# A nanobody on the strands and loops of ribosomal protein L35Ae

The surface this nanobody covered was a patch of β-strands and adjoining loops on 50S ribosomal protein L35Ae from Candidatus Lokiarchaeota. Every structure here was modeled, and every statement about binding is a prediction from those models, not a measurement.

Target sequence: MSDIVIGLKGSIVNYRMSKKIIHPRFSILMFDGITTRTDAGKKLLGHTVHWTTSSGKVMKGKITRVHGNNGAVCAHFKDGGLPGQAFGTKVTIVK

Starting nanobody: QVQLVESGGGLVQPGRSLRLSCAASGYSGIIPMMAWYRQAPGKQRELVASINIYGNTYYADSVKGRFTISRDNGKNTVYLQMNSLKPEDTAVYYCNVFGSNYWGQGTQVTVSS

A model of the two together, with the target as the first chain:
């Protein structure tokens, strides 16, 4: 891994969709400074992200795939999908 | 093939509003997610807002509370209502089928005294 991304912030953009079906345990994320498919794949895949609720509860996700050509990625939150209120809020890469 | 045409840009004073529109053609069915990006001179293109077919929205922090994205699914048309405009909102605004290489030509928004 040639670049260190621990601590990098990203925004929660939306749920992953398959045609018209929402997959609520999968969220689309956009990370600061990552704007291409190549950089997203090289720097972000496999990393763990945290989303923290207003009460301090942490939801954990893993970046499992690149989404599209513009740097977006898809993260799987296996213990429960992020609520709609999470859209526009931040996640952080922790490992 | 898929074509996106933006309109509604212009020169306005700080504190004023503009409404951008983007009409998509050549897409079979309803576009799942549409987005507005903007690019100021010398800066990277940034995601401003997006909306899916069910109305779930995203806004960049810099525009939350001032901009509202909406869509007409029957026409594959997306709108950006931009209120309380600031000089830092000056940019070319682009419509995009989110995740794709389908981009409009852009519409210039200039916020200046």

Residues are numbered sequentially along each chain, not by an antibody scheme. At each step, a script made changes to the best design so far, called the reference.

## The starting footprint

At the outset, the binder's CDR2 reached from target V13 and N14 to the loop bearing M17, K20 and I22. In CDR3, binder F98 lay against target V13, I28, M30, H67 and A72.

In step 1, I30→L + Y58→R + Y59→K was predicted to disfavor complex formation relative to the starting design. The variant had no reliable pose. Binder I30 in CDR1 and Y59 in CDR2 had only grazed the target, whereas Y58 had covered target S11, V13 and G88, so trading that ring for a charge was the likeliest cost.

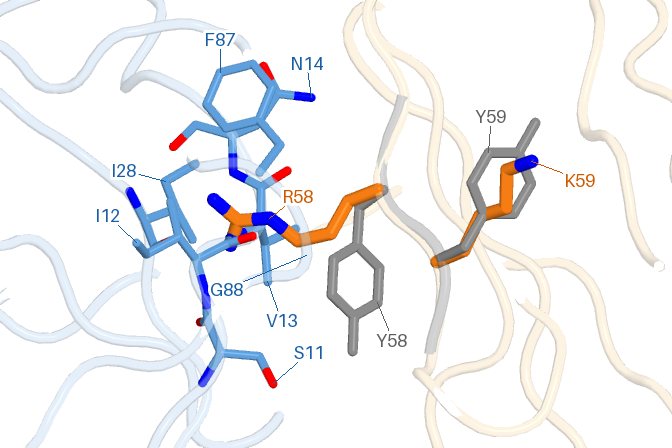
Y58→R + Y59→K laid onto the earlier pose near target S11, V13 and G88, with old side chains gray, new ones orange and target residues blue. The close-ups each come from a single predicted structure, whose polar contacts are dashed; the discussion ignores those that don't recur across predictions.

In step 2, I53→Y + N56→M + T57→A, all in CDR2, made the binder much stickier in the model. M56 kept the backbone hydrogen bond to target N14 and the contact with F87, and also reached Y15, plausibly because a longer, nonpolar chain suited those rings. Y53 held target K20 but gave up M17, while A57 still just brushed F87. Elsewhere, binder I30 settled against target K19 and K20, and M33 against V13. This became the reference.

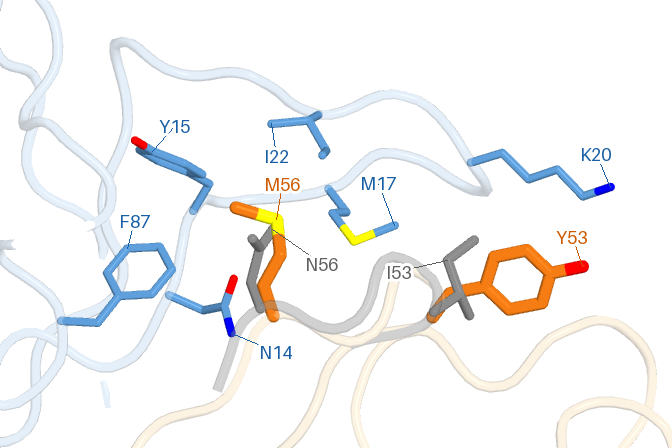
N56→M + I53→Y with target N14, Y15, M17, K20 and F87.

## CDR3 and the loop around target N69

With S50→G + Y53→L + S100→R built in at step 3, the target was expected to find the binder a far looser partner. No convincing pose emerged. In CDR2, S50 had skimmed target V13 and Y53 had rested on K20. CDR3's S100 had bonded to target N70 through its backbone, which arginine also has, so the old contacts singled out no cause.

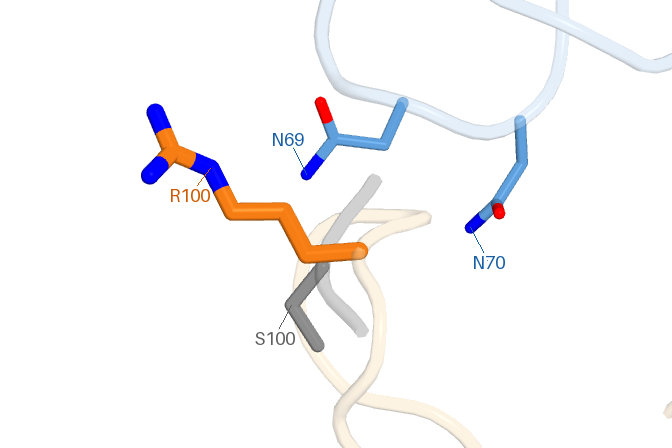
S100→R laid onto the earlier pose beside target N69 and N70.

By the model's reckoning, the F98→W + S100→N variant of step 4 was a much weaker binder than the reference. It could not be placed with confidence. F98 had occupied the largely hydrophobic patch around target I28 and M30, where an indole may have been too bulky, although N100 could have contributed.

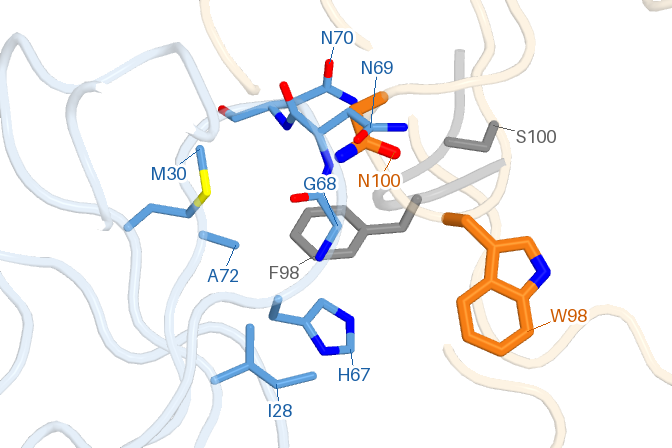
F98→W + S100→N laid onto the earlier pose near target I28, M30, H67 and N70.

## Around target V13 and N14

In step 5, M33→I + Y53→D + A57→T left the binder far weaker in the prediction. Its position on the target was uncertain. CDR1's M33 had touched target V13 and N14, and A57 had hardly met F87. Aspartate might have looked a natural partner for target K20, but it removed a ring that could lie along the lysine's hydrocarbon stem.

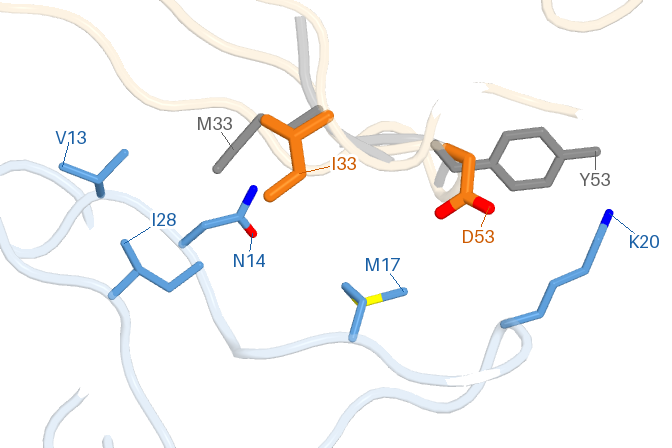
M33→I + Y53→D with target V13, N14, M17 and K20.

In step 6, M33→I + S50→T was predicted to favor complex formation. Where serine had skimmed target V13, T50 hydrogen-bonded to the V13 backbone and to N14, perhaps because its methyl group helped orient the hydroxyl. I33 kept target N14 but left V13. Binder Y58 gained target F87, while I30 lost K19. Both changes were carried forward, which suggested that I33 had not been the main trouble in step 5.

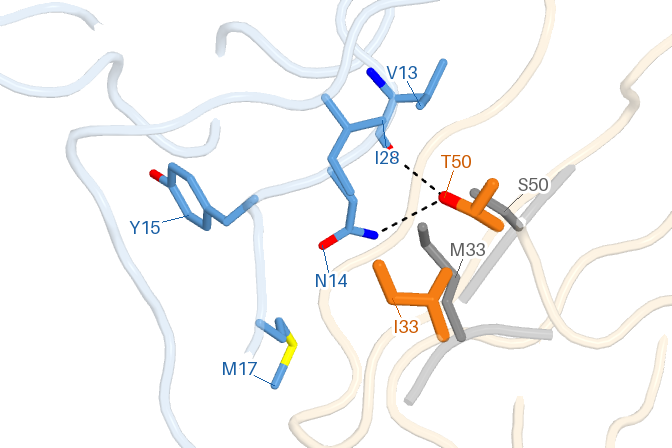
M33→I + S50→T with target V13, N14 and M17.

In step 7, Y53→L + Y54→K + Y58→V rendered the modeled binder much less sticky. Removing these CDR2 rings thinned the interface. L53 touched target M17 instead of packing and hydrogen-bonding with K20, K54 kept I22 but lost M17 and K20, and V58 no longer reached S11 or G88. The hydrogen bonds from binder T50 and M56 to the central strand also disappeared.

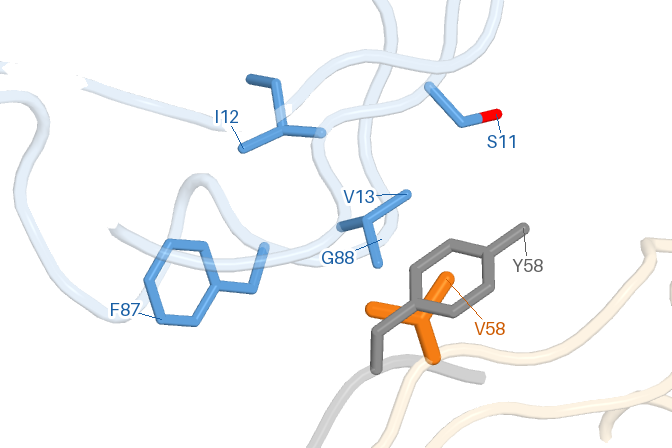
Y58→V with target S11, V13, F87 and G88.

Given T50→E + G99→L + N101→Y in step 8, the binder was expected to be a far looser partner. The model settled on no pose. Glutamate put a long, charged chain where T50 had bonded to target V13 and N14. In CDR3, N101 had rested on target N69, and G99's backbone bond to N69 may have needed a conformation that leucine resists.

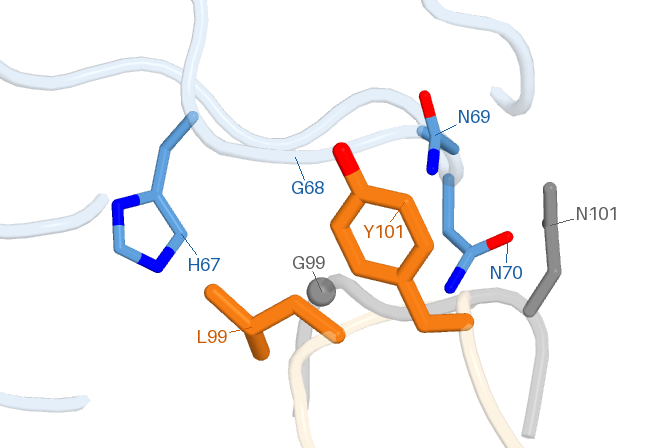
G99→L + N101→Y laid onto the earlier pose beside target H67, G68, N69 and N70.

## The lysine loop and its neighbors

The I30→P + Y54→N + N101→R variant of step 9 was computed to bind more strongly than the reference. P30 met both target K19 and K20, and nearby, binder P32 gained K19 and I33 gained M17, as though proline had set CDR1 against the loop. R101 added a hydrogen bond to target N69, as did the G99 backbone. N54 kept only target I22, giving up M17 and K20. The three changes went forward together, their separate shares unknown.

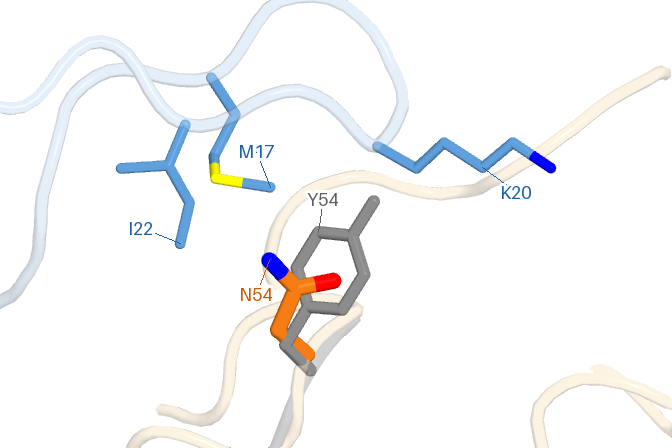
Y54→N with target M17, K20 and I22.

In step 10, Y53→W + Y58→S left a much weaker predicted binder. No dependable pose was found. Serine was probably too short to replace the ring spanning target V13, F87 and G88, and tryptophan may have fitted poorly against K20.

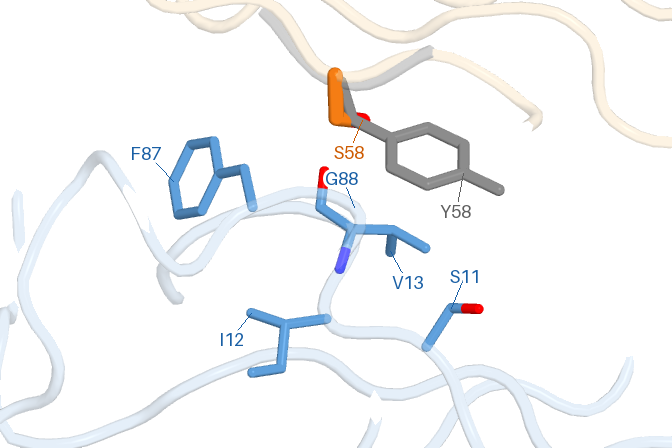
Y58→S laid onto the earlier pose near target V13, F87 and G88.

In step 11, T50→S + Y53→K + N54→Y seemed, in the model, to disfavor complex formation strongly. Y54 recovered target M17 and the bond to the K20 backbone, and K53 traded packing on K20 for a bond to the K19 backbone. However, S50 lost threonine's hydrogen bonds, binder P30 left both lysines, and P32 left K19. Those losses apparently outweighed the gains.

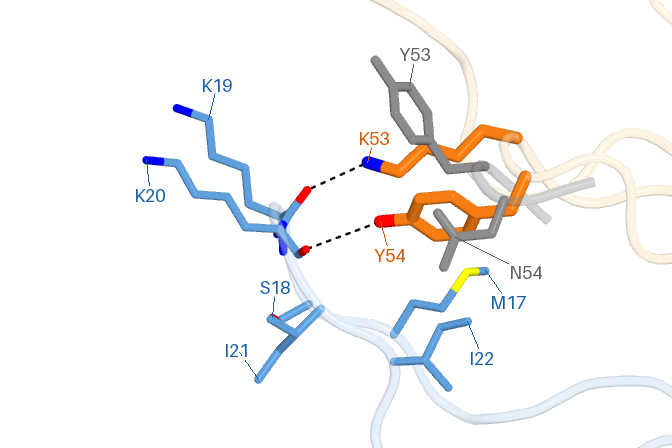
N54→Y + Y53→K with target M17, K19, K20 and I22.

In step 12, S28→T + Y53→K + M56→G made the binder far less sticky by prediction. The pose was unresolved. CDR1's S28 had made no lasting contact, so the other changes were likelier causes: glycine removed the side chain lying on target Y15 and F87, and K53 brought positive charge to a loop already rich in it.

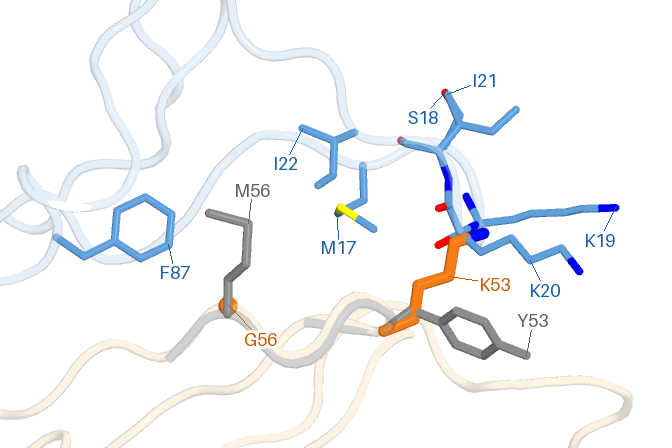
M56→G + Y53→K laid onto the earlier pose near target K19, K20 and F87.

With Y53→W + N54→H + R101→Y in step 13, the target was predicted to find a much looser partner. Neither W53 nor H54 held steady contact, releasing target K20 and I22 from those positions, and binder P30 lost K19. Y101 lay on target N69 without arginine's hydrogen bond. An aromatic ring alone was evidently not enough at binder position 53.

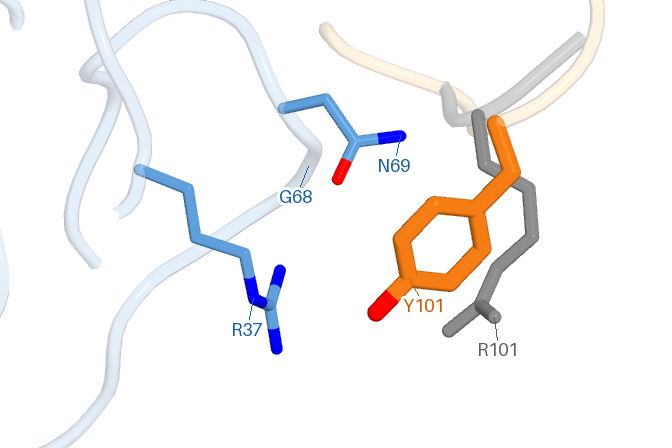
R101→Y with target R37, G68 and N69, the old binder laid onto the new pose.

The model rated step 14's P30→D + P32→A + R101→K variant a far weaker binder. Despite its complementary charge, D30 only grazed target K20. A32 kept target M17 but lost K19, and K101 scarcely reached N69. Binder I33 also lost target M17, and N52 and M56 loosened around N14, suggesting that the prolines had helped seat more than their own loop.

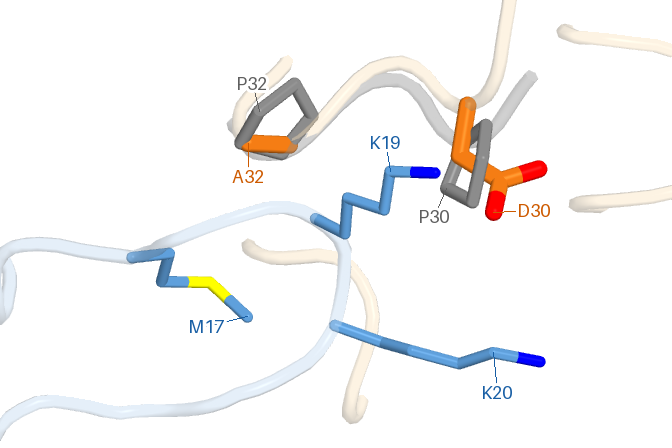
P32→A + P30→D with target M17, K19 and K20.

In step 15, Y53→I + N54→G + R101→N left the binder weaker in the calculation. I53 touched both target M17 and K20, which may have limited the damage. G54 had no side chain for target I22, and N101 touched N69 without hydrogen-bonding. Both CDR1 prolines lost target K19, and M56 lost its bond to N14.

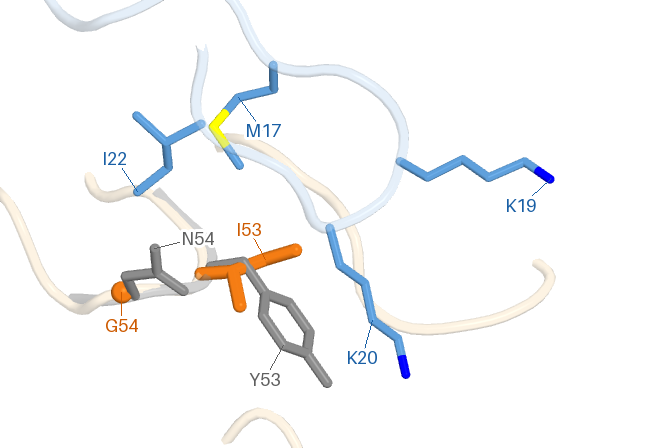
Y53→I + N54→G with target M17, K19, K20 and I22.

## The strand face and its edges

In step 16, I33→M + T50→S was predicted to disfavor complex formation strongly. This reversed step 6 on the newer background. S50 again lacked the hydrogen bonds to target V13 and N14, and M33 touched V13 instead of M17. Binder P30, P32 and N54 also shed contacts with the lysine loop. The I33 and T50 pair thus appeared to matter on both backgrounds.

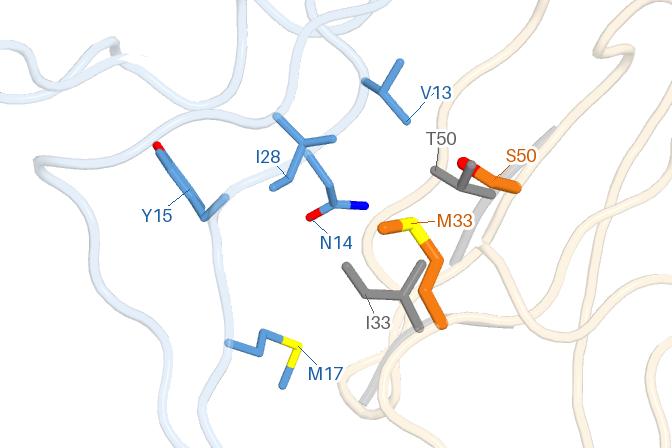
I33→M + T50→S with target V13, N14 and M17.

In step 17, Y58→I + R101→Q made the modeled binder much less sticky. I58 retained target F87 but not V13 or G88, so hydrophobicity without the ring's reach seemed insufficient. Q101 touched target N69 without arginine's hydrogen bond. The G99 backbone also lost a bond there, and binder framework residue L47 left target V13.

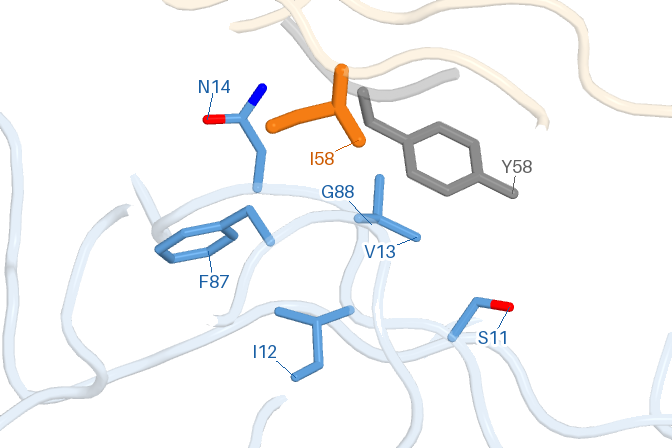
Y58→I with target V13, F87 and G88.

With T50→S + Y53→D + M56→N in step 18, the binder was expected to be a far looser partner. It had no trustworthy pose. The changes probably weakened CDR2 along its length, removing the threonine at target V13 and N14, the ring on K20, and the methionine against Y15 and F87.

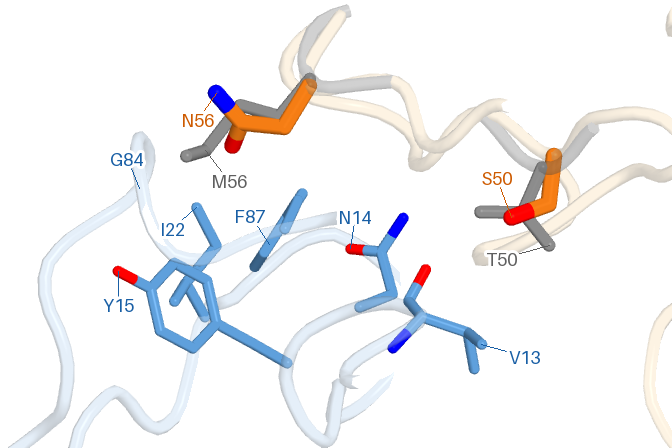
M56→N + T50→S laid onto the earlier pose near target V13, N14, Y15 and F87.

By the model's estimate, the P32→E + Y59→D variant of step 19 bound much more weakly. It could not be positioned reliably. Y59 had barely met target G88, while P32 had lain on M17 and K19. Losing that compact ring may have cost more than an acid near the lysines could repay, though D59 could also have disturbed the binder itself.

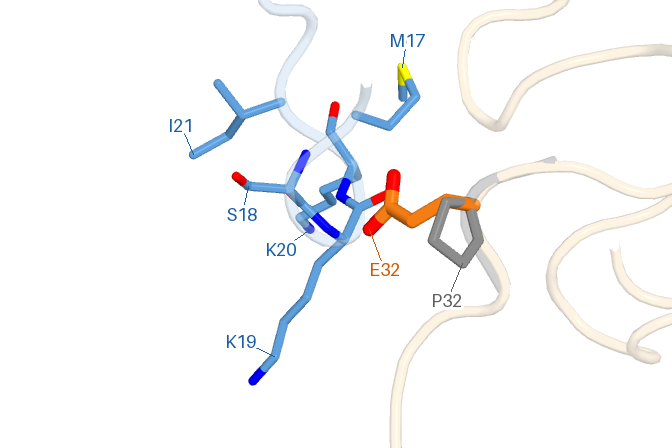
P32→E laid onto the earlier pose near target M17, K19 and K20.

## The whole interface

The best design was that of step 9, which combined the changes of steps 2, 6 and 9. It was predicted to bind far better than the start, with a confidently modeled interface.

Final nanobody: QVQLVESGGGLVQPGRSLRLSCAASGYSGPIPIMAWYRQAPGKQRELVATINYNGMAYYADSVKGRFTISRDNGKNTVYLQMNSLKPEDTAVYYCNVFGSRYWGQGTQVTVSS

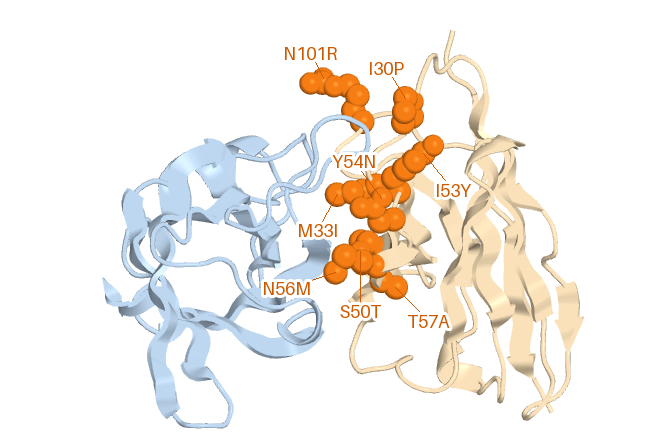
The final complex, with the target pale blue, the binder pale orange and side chains that differ from the start as orange spheres.

Because changes always came in groups, the preferences of single positions remained inferences. At the center, the predictions favored binder T50 hydrogen-bonding to target V13 and N14, together with I33 and supported by the unchanged N52. Around them, they favored broad packing: M56 against target Y15 and F87, Y58 across V13, F87 and G88, and F98 on the patch around I28 and M30. At the edges, they favored P30, P32 and Y53 against the lysine loop, N54 at target I22, and G99 and S100 making backbone bonds to N69 and N70, with R101 also bonding to N69.

The predictions went against variants that shrank binder positions 56 or 58, enlarged 98 or 99, or replaced T50. They also went against every variant with an acid at 30, 32 or 53. Target K19 and K20 appeared to want rings packed against them more than an opposite charge.